# A minibinder against a DUF1801 domain

The target was a DUF1801 domain-containing protein from Pseudomonadota. Its binding site combined strand residues, loops and the edge of a helix, and was approached by an 89-residue minibinder.

Target sequence: MMQMREILFQAANETPGVGNITECLKWGEPSYLPEKSGVGTTVRLAWKQKQPGRVSVFLHCQTNLVERIRGIYPDVFSFEGNRQLSVPVGAPLPEEELQHCFSMALTYHLRKKTG

Starting binder: GYHLSPEEKEEMYELIQPGVKEIKKHGSVILNPKKEDGTVVAQQEVRSAEEVIDFIIKNFPKLNGGDPKSIDQLENFMFERVDYHLPNQ

Computed backbone of the complex, before any changes:
């Protein structure tokens, strides 16, 4: 049912260097991280009751990824703080933009090493 | 130490509900904090939502070199570095 998870795994498969993804629940919310160390940073998905009709993507607050994504895609996502972006679930998801955002997070450390 | 506003406490309380449900069912859970390298350090058995939140607040500076600068850092620590388990697992 949830297209967001499928978009994340597609981004992982299509992005060189990511490899296998560890999927687990952290305090009841699905979290995704490359299995190999030193490649990426955690992506967490959340469906909050206080934000019905939206799915949220949480990124590590010290990576500046949300700030970068806000600069690249100012009109695509809703942003809250420095670690959350969200999209409505009742409309087609912005798949290409989401794949790019997931690719950035999943290769965060790998991309920093190569410049 | 770091002090949560009433709104921040409510947010933390909501986030820890999966652990609180286990506490209500089984009496307690074991919290497992991790260092940045993934090494599990001192475990602690907790028996209430307040004990979970107190544990997270108290252990953040011990494992991160100082108090959190925001609720976002505290939440990130909780999700990335603190697991919970049943006492006999």
């Amino acid at each position: 049912m949830m297209q967001m998870r499928e978009i994340l795994f597609q981004a992982a498969n299509e992005t060189p260097g990511v490899g296998n993804i560890t999927e687990c629940l952290k305090w009841g919310e699905p979290s995704y991280l490359p299995e190999k160390s030193g490649v990426g940073t955690t992506v967490r998905l959340a469906w909050k009751q206080k934000q019905p009709g939206r799915v949220s993507v949480f990124l590590h607050c010290q990576t500046n990824l949300v700030e970068r994504i806000r600069g690249i895609y100012p009109d695509v996502f809703s942003f809250e703080g420095n670690r959350q972006l969200s999209v409505p679930v009742g409309a087609p998801l912005p798949e290409e933009e989401l794949q790019h955002c997931f690719s950035m997070a999943l290769t965060y450390h790998l991309r920093k090493k190569t410049g | 130490g770091y002090h949560l506003s009433p709104e921040e406490k409510e947010e933390m309380y909501e986030l820890i509900q999966p652990g609180v449900k286990e506490i209500k069912k089984h009496g307690s859970v074991i919290l497992n904090p991790k260092k940045e390298d993934g090494t599990v350090v001192a475990q602690q058995e907790v028996r209430s939502a307040e004990e979970v939140i107190d544990f997270i607040i108290k252990n953040f500076p011990k494992l991160n070199g100082g108090d959190p600068k925001s609720i976002d850092q505290l939440e990130n620590f909780m999700f990335e570095r603190v697991d919970y388990h049943l006492p006999n697992q």

The site comprised K26, E29, R44 and R83 in strands, C61 and Q62 in a helix, and W27, G28, T42, K48, K50, H60 and N82 in loops. All structures and binding outcomes described here were computed, not measured. Each step mutated the reference, the best binder so far, which was initially the starting design.

## The face around target K26 and W27

In step 1, the binder was modified through D72W and F79Q, and its predicted affinity fell sharply. Both positions lay in helix 3, where D72 had rested against target R83 and F79 against target K26, W27, E29 and R44. The variant could not be placed reliably. Losing a broad aromatic surface, or adding bulk beside the arginine, may have been responsible.

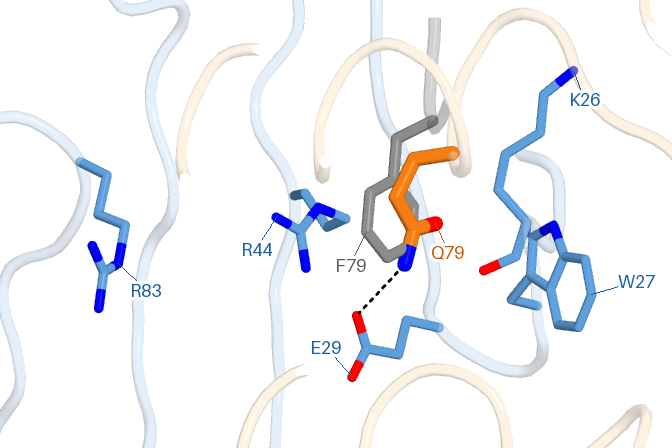
Binder mutation F79Q near target K26, W27, E29 and R44, with the old side chain gray, the new one orange and target residues blue. Each close-up shows one of several predicted models, with close polar atoms joined by dashes; the description keeps to bonds found in a majority of the models.

Step 2 examined E80G and Y84H, which greatly diminished predicted binding. E80, in helix 3, had hydrogen-bonded to target T42, while Y84, in strand 3, had lain against target W27. No dependable complex emerged. Glycine removes the side chain and tends to destabilize helices, and histidine offers a smaller, more polar ring, so either could have contributed.

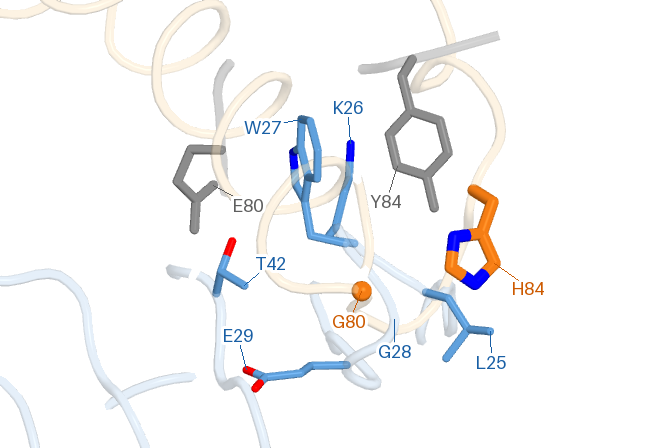
E80G and Y84H, laid onto the earlier pose, near target K26, W27 and T42.

As a variant of the reference, L15Y with I16F in step 3 was a weaker predicted binder. In helix 1, L15 had only grazed the target, whereas Y15 reached target K48 and F58. F16 met target W27 as I16 had, but binder V52 lost its contact with that tryptophan. The larger rings may have disturbed the existing fit.

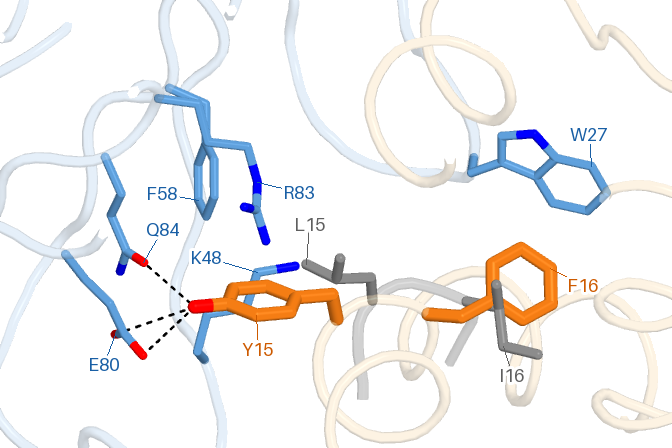
L15Y and I16F near target W27, K48 and F58, with the old binder laid onto the new pose.

Step 4 introduced E14S, L31E and D83E, and predicted affinity dropped steeply. E14, in helix 1, had no lasting partner, L31 in strand 1 had brushed target W27, and D83 in strand 3 had formed a salt bridge with target K26. The new pose was uncertain. A carboxylate beside the hydrophobic indole was one plausible cost, and lengthening the salt-bridging acid another.

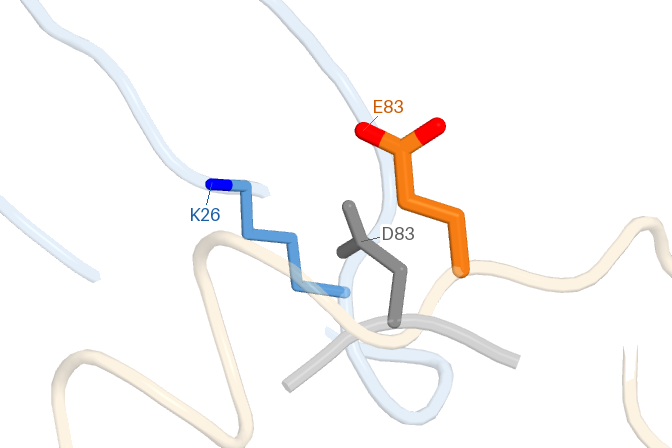
D83E beside target K26.

Step 5 tested V82A and Y84Q, and modelled binding was much reduced. Both residues belonged to strand 3 and had engaged target W27, V82 through a backbone hydrogen bond and Y84 through its side chain. No trustworthy pose was found. Alanine retains the backbone groups but favors strands less than valine, while glutamine gives up the ring, so this edge may have loosened.

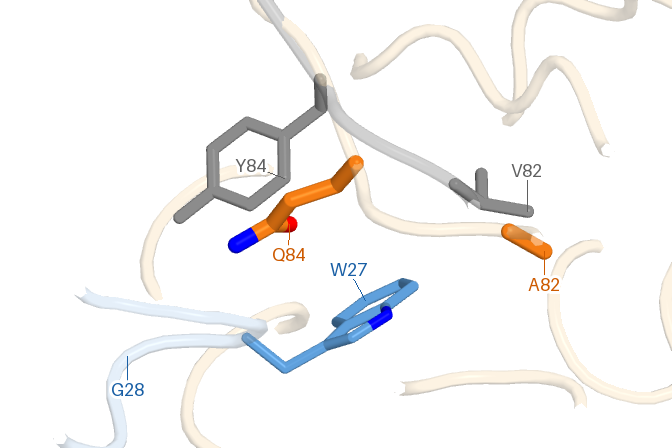
V82A and Y84Q beside target W27 and G28.

The step 6 variant, K34E with F79H, was predicted to bind more weakly. Binder loop residue K34 had sat near the like charge of target K26, so an acid might have eased repulsion. The complex remained unresolved, however, and any such benefit may have been outweighed by placing a smaller, polar ring at position 79.

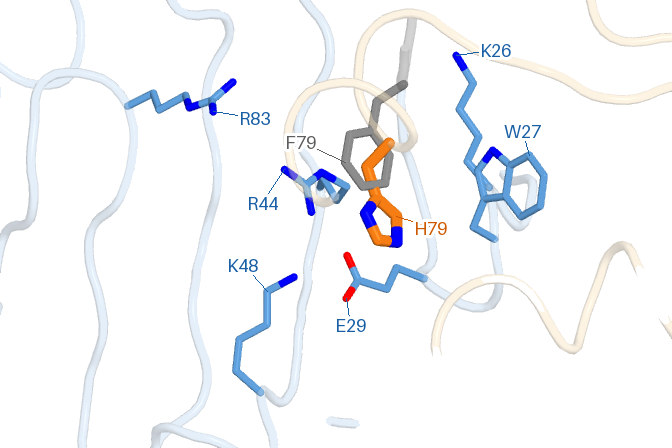
F79H among target K26, W27, E29 and R44.

With E14A, L31V and K34H in step 7, predicted affinity declined markedly. These mutations removed a helix 1 acid, shortened the side chain grazing target W27 and reduced the charge near target K26. The variant had no reliable placement, and the slight original contacts did not explain so large a loss.

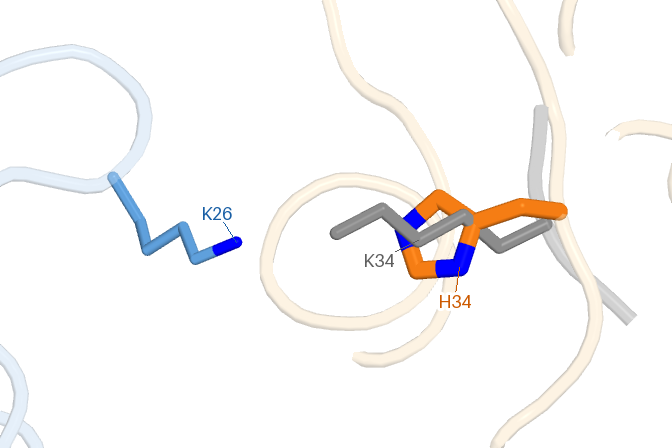
K34H, laid onto the earlier pose, beside target K26.

Step 8 examined I16W and V52W, which severely weakened computed binding. I16 in helix 1 and V52 in helix 2 had both touched target W27. No convincing pose resulted. Two added indoles probably crowded the space that these compact aliphatic residues had left for the target's own.

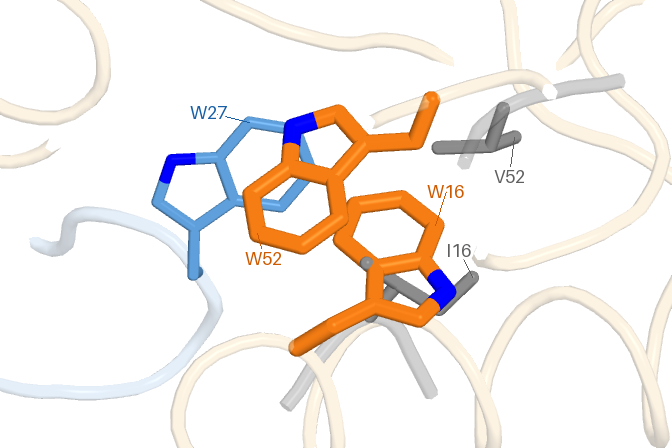
I16W and V52W around target W27.

Carrying I16M, L31F and Y84R, the step 9 variant was a far weaker predicted binder. All three positions had bordered target W27, and the new arrangement could not be established. A flexible chain, a larger ring and a positive charge together may have spoiled the tryptophan's hydrophobic surroundings. The starting design remained the reference.

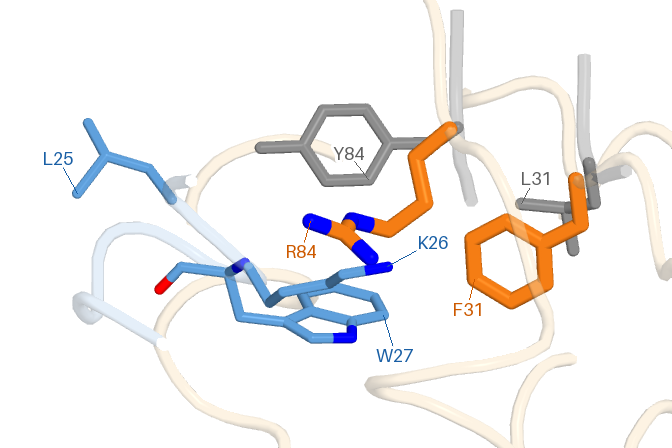
L31F and Y84R near target L25, K26 and W27.

## Helix 3 and the adjoining surface

In step 10, helix 3 was modified through N76D and E80D, and predicted affinity rose greatly. N76 had hydrogen-bonded to target H60 and touched C61. D76 stayed against H60, bonded to the C61 backbone and formed a salt bridge with target R83. The shorter D80 kept its bond to target T42 and now met H60, while binder D72 gained contact with C61. Short acids apparently suited this patch, where a carboxylate could accept a backbone hydrogen bond and pair with arginine. Both mutations entered the reference, their separate contributions unknown.

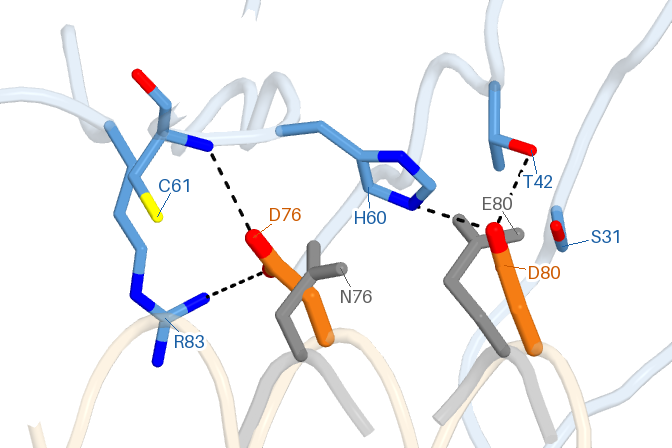
N76D and E80D near target T42, H60, C61 and R83.

Step 11 examined Q73E and F79Y, which left predicted binding essentially unaffected. In helix 3, E73 added a hydrogen bond to target Q62, which Q73 had merely touched. Y79 retained the phenylalanine's contacts with target K26, W27, E29 and R44. The hydroxyl seemed tolerated, but the added bond at position 73 brought no evident net gain, and neither mutation was retained.

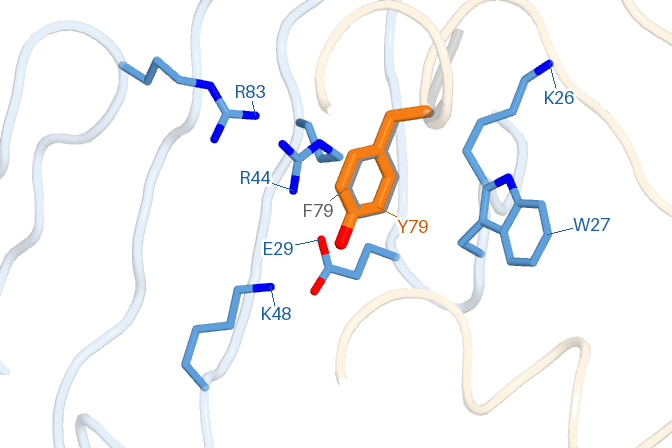
F79Y among target K26, W27, E29, R44 and K48.

The step 12 variant, D72A with D76Q, was expected to bind far more weakly than the reference. A72 still touched target C61 and R83, and Q76 still bonded to the C61 backbone, but neither kept its predecessor's salt bridge to R83. Binder D80 also lost target T42 and H60. Contact alone apparently could not replace negative charge here.

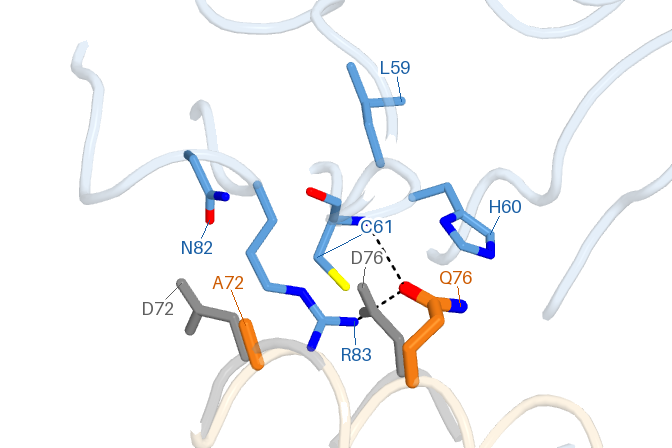
D72A and D76Q near target H60, C61 and R83.

Step 13 introduced L15W and F79W, and predicted affinity fell substantially. W15 only skimmed target W27. W79 kept target R44 and reached T42, but left K26, W27 and E29. Binder D76 gained a hydrogen bond to target H60, while D80 lost its bond to T42. The added bulk may have displaced the ring at position 79 from its original seat.

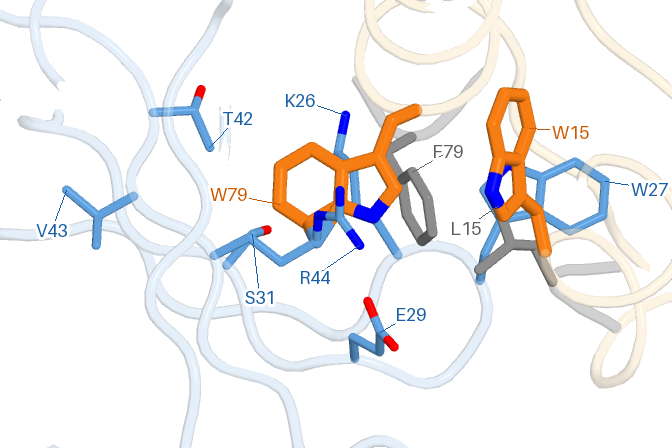
L15W and F79W near target K26, W27, E29, T42 and R44.

Step 14 examined K34E, D80E and D83L, and modelled binding was diminished. E34 removed the like-charge pairing with target K26 without finding a steady partner, and E80 bonded to both target T42 and H60. L83, however, gave up the salt bridge to K26. That loss was a plausible cause, although the three mutations were not separated.

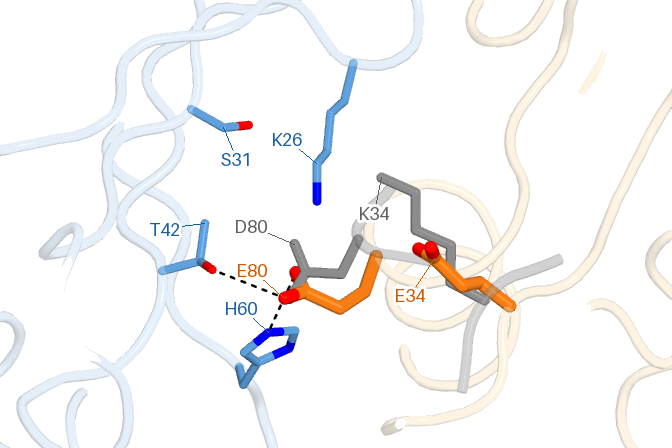
K34E and D80E near target K26, T42 and H60.

## The region between target K48 and H60

As a variant of the reference, L15N with K24R and F79Y in step 15 was a stronger predicted binder. N15 hydrogen-bonded to target K48, which leucine had hardly reached. Y79 kept the ring's contacts and also bonded to K48, while position 24 in helix 1 remained without a regular target contact. Amide and hydroxyl oxygens can both accept hydrogen bonds from lysine. Since Y79 had not made this bond in step 11, it may have depended on N15. All three mutations were carried forward.

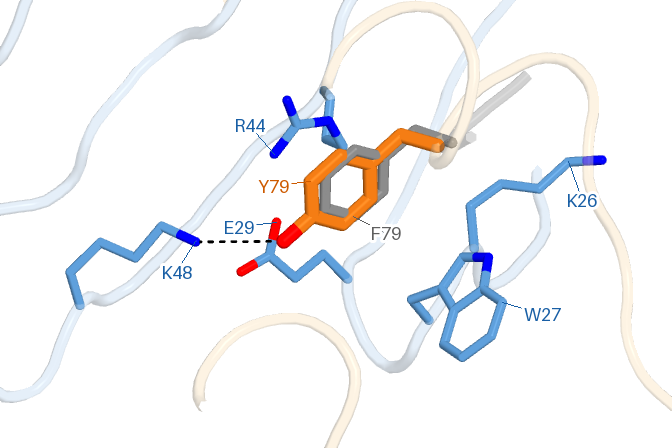
F79Y beside target K26, W27, E29, R44 and K48.

In step 16, the binder received Y79W and D80S, and its predicted affinity dropped sharply. W79 preserved the contacts with target K26, W27, E29 and R44 but lost the bond to K48. S80 only brushed target H60, against which D80 had rested. Both losses probably mattered, though tryptophan had now appeared at position 79 in two much weaker predicted binders.

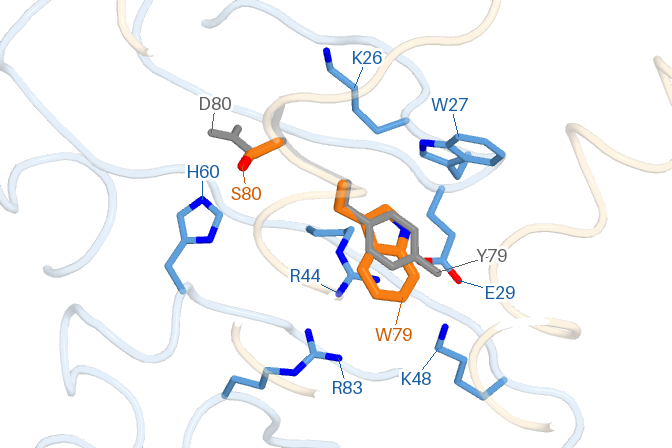
Y79W and D80S near target K26, W27, R44, K48 and H60.

Step 17 examined D76R and Y79D, which greatly reduced computed binding. No credible pose was obtained. Arginine put positive charge where D76 had paired with target R83, and aspartate removed the ring that had spanned target K26, W27, E29 and R44. Either change could have undermined the interface.

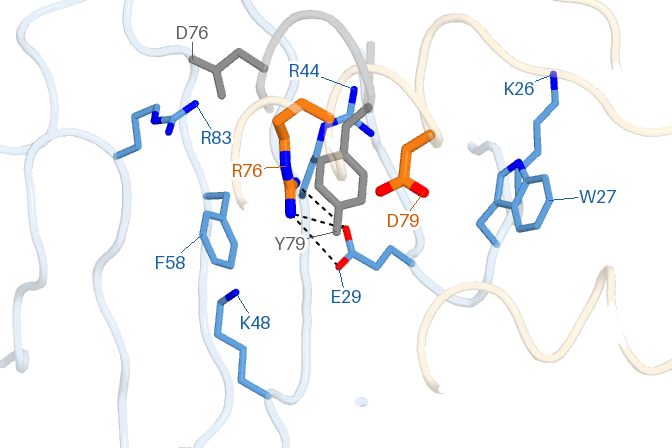
D76R and Y79D near target W27, R44, K48 and R83.

## The interface as a whole

The best design was that of step 15, combining L15N, K24R, N76D, F79Y and E80D. It was predicted to bind far better than the starting design, with a confidently modelled interface.

Final binder: GYHLSPEEKEEMYENIQPGVKEIRKHGSVILNPKKEDGTVVAQQEVRSAEEVIDFIIKNFPKLNGGDPKSIDQLEDFMYDRVDYHLPNQ

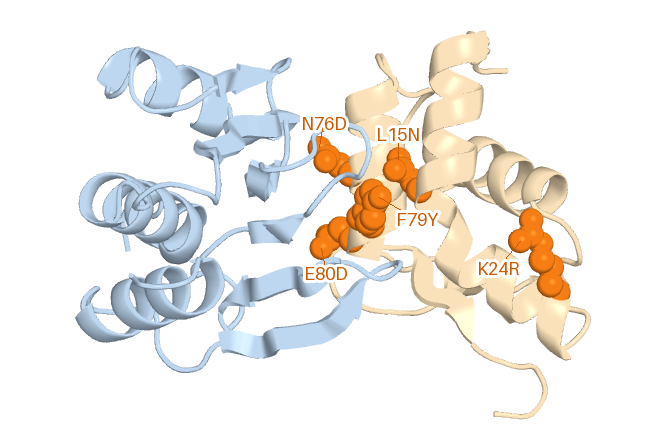
The final complex, with the target pale blue, the binder pale orange and side chains differing from the start as orange spheres.

Although mutations were always tested in combination, the predictions favored a consistent arrangement. Target W27 was best served by the original hydrophobic surround of binder I16, P18, L31, V52, M78 and Y84, with backbone hydrogen bonds from M78 and V82. Position 79 called for a phenylalanine or tyrosine ring, with tyrosine and N15 together engaging target K48.

Elsewhere the models favored acids: D72, E75 and D76 around target R83, D80 against target H60, and D83 opposite target K26. Binder E10 and E14 also paired with target K50 in the final model. The changes to avoid, on these predictions, were added bulk or charge around W27, tryptophan or small polar residues at position 79, and removal of the acids facing R83 and K26.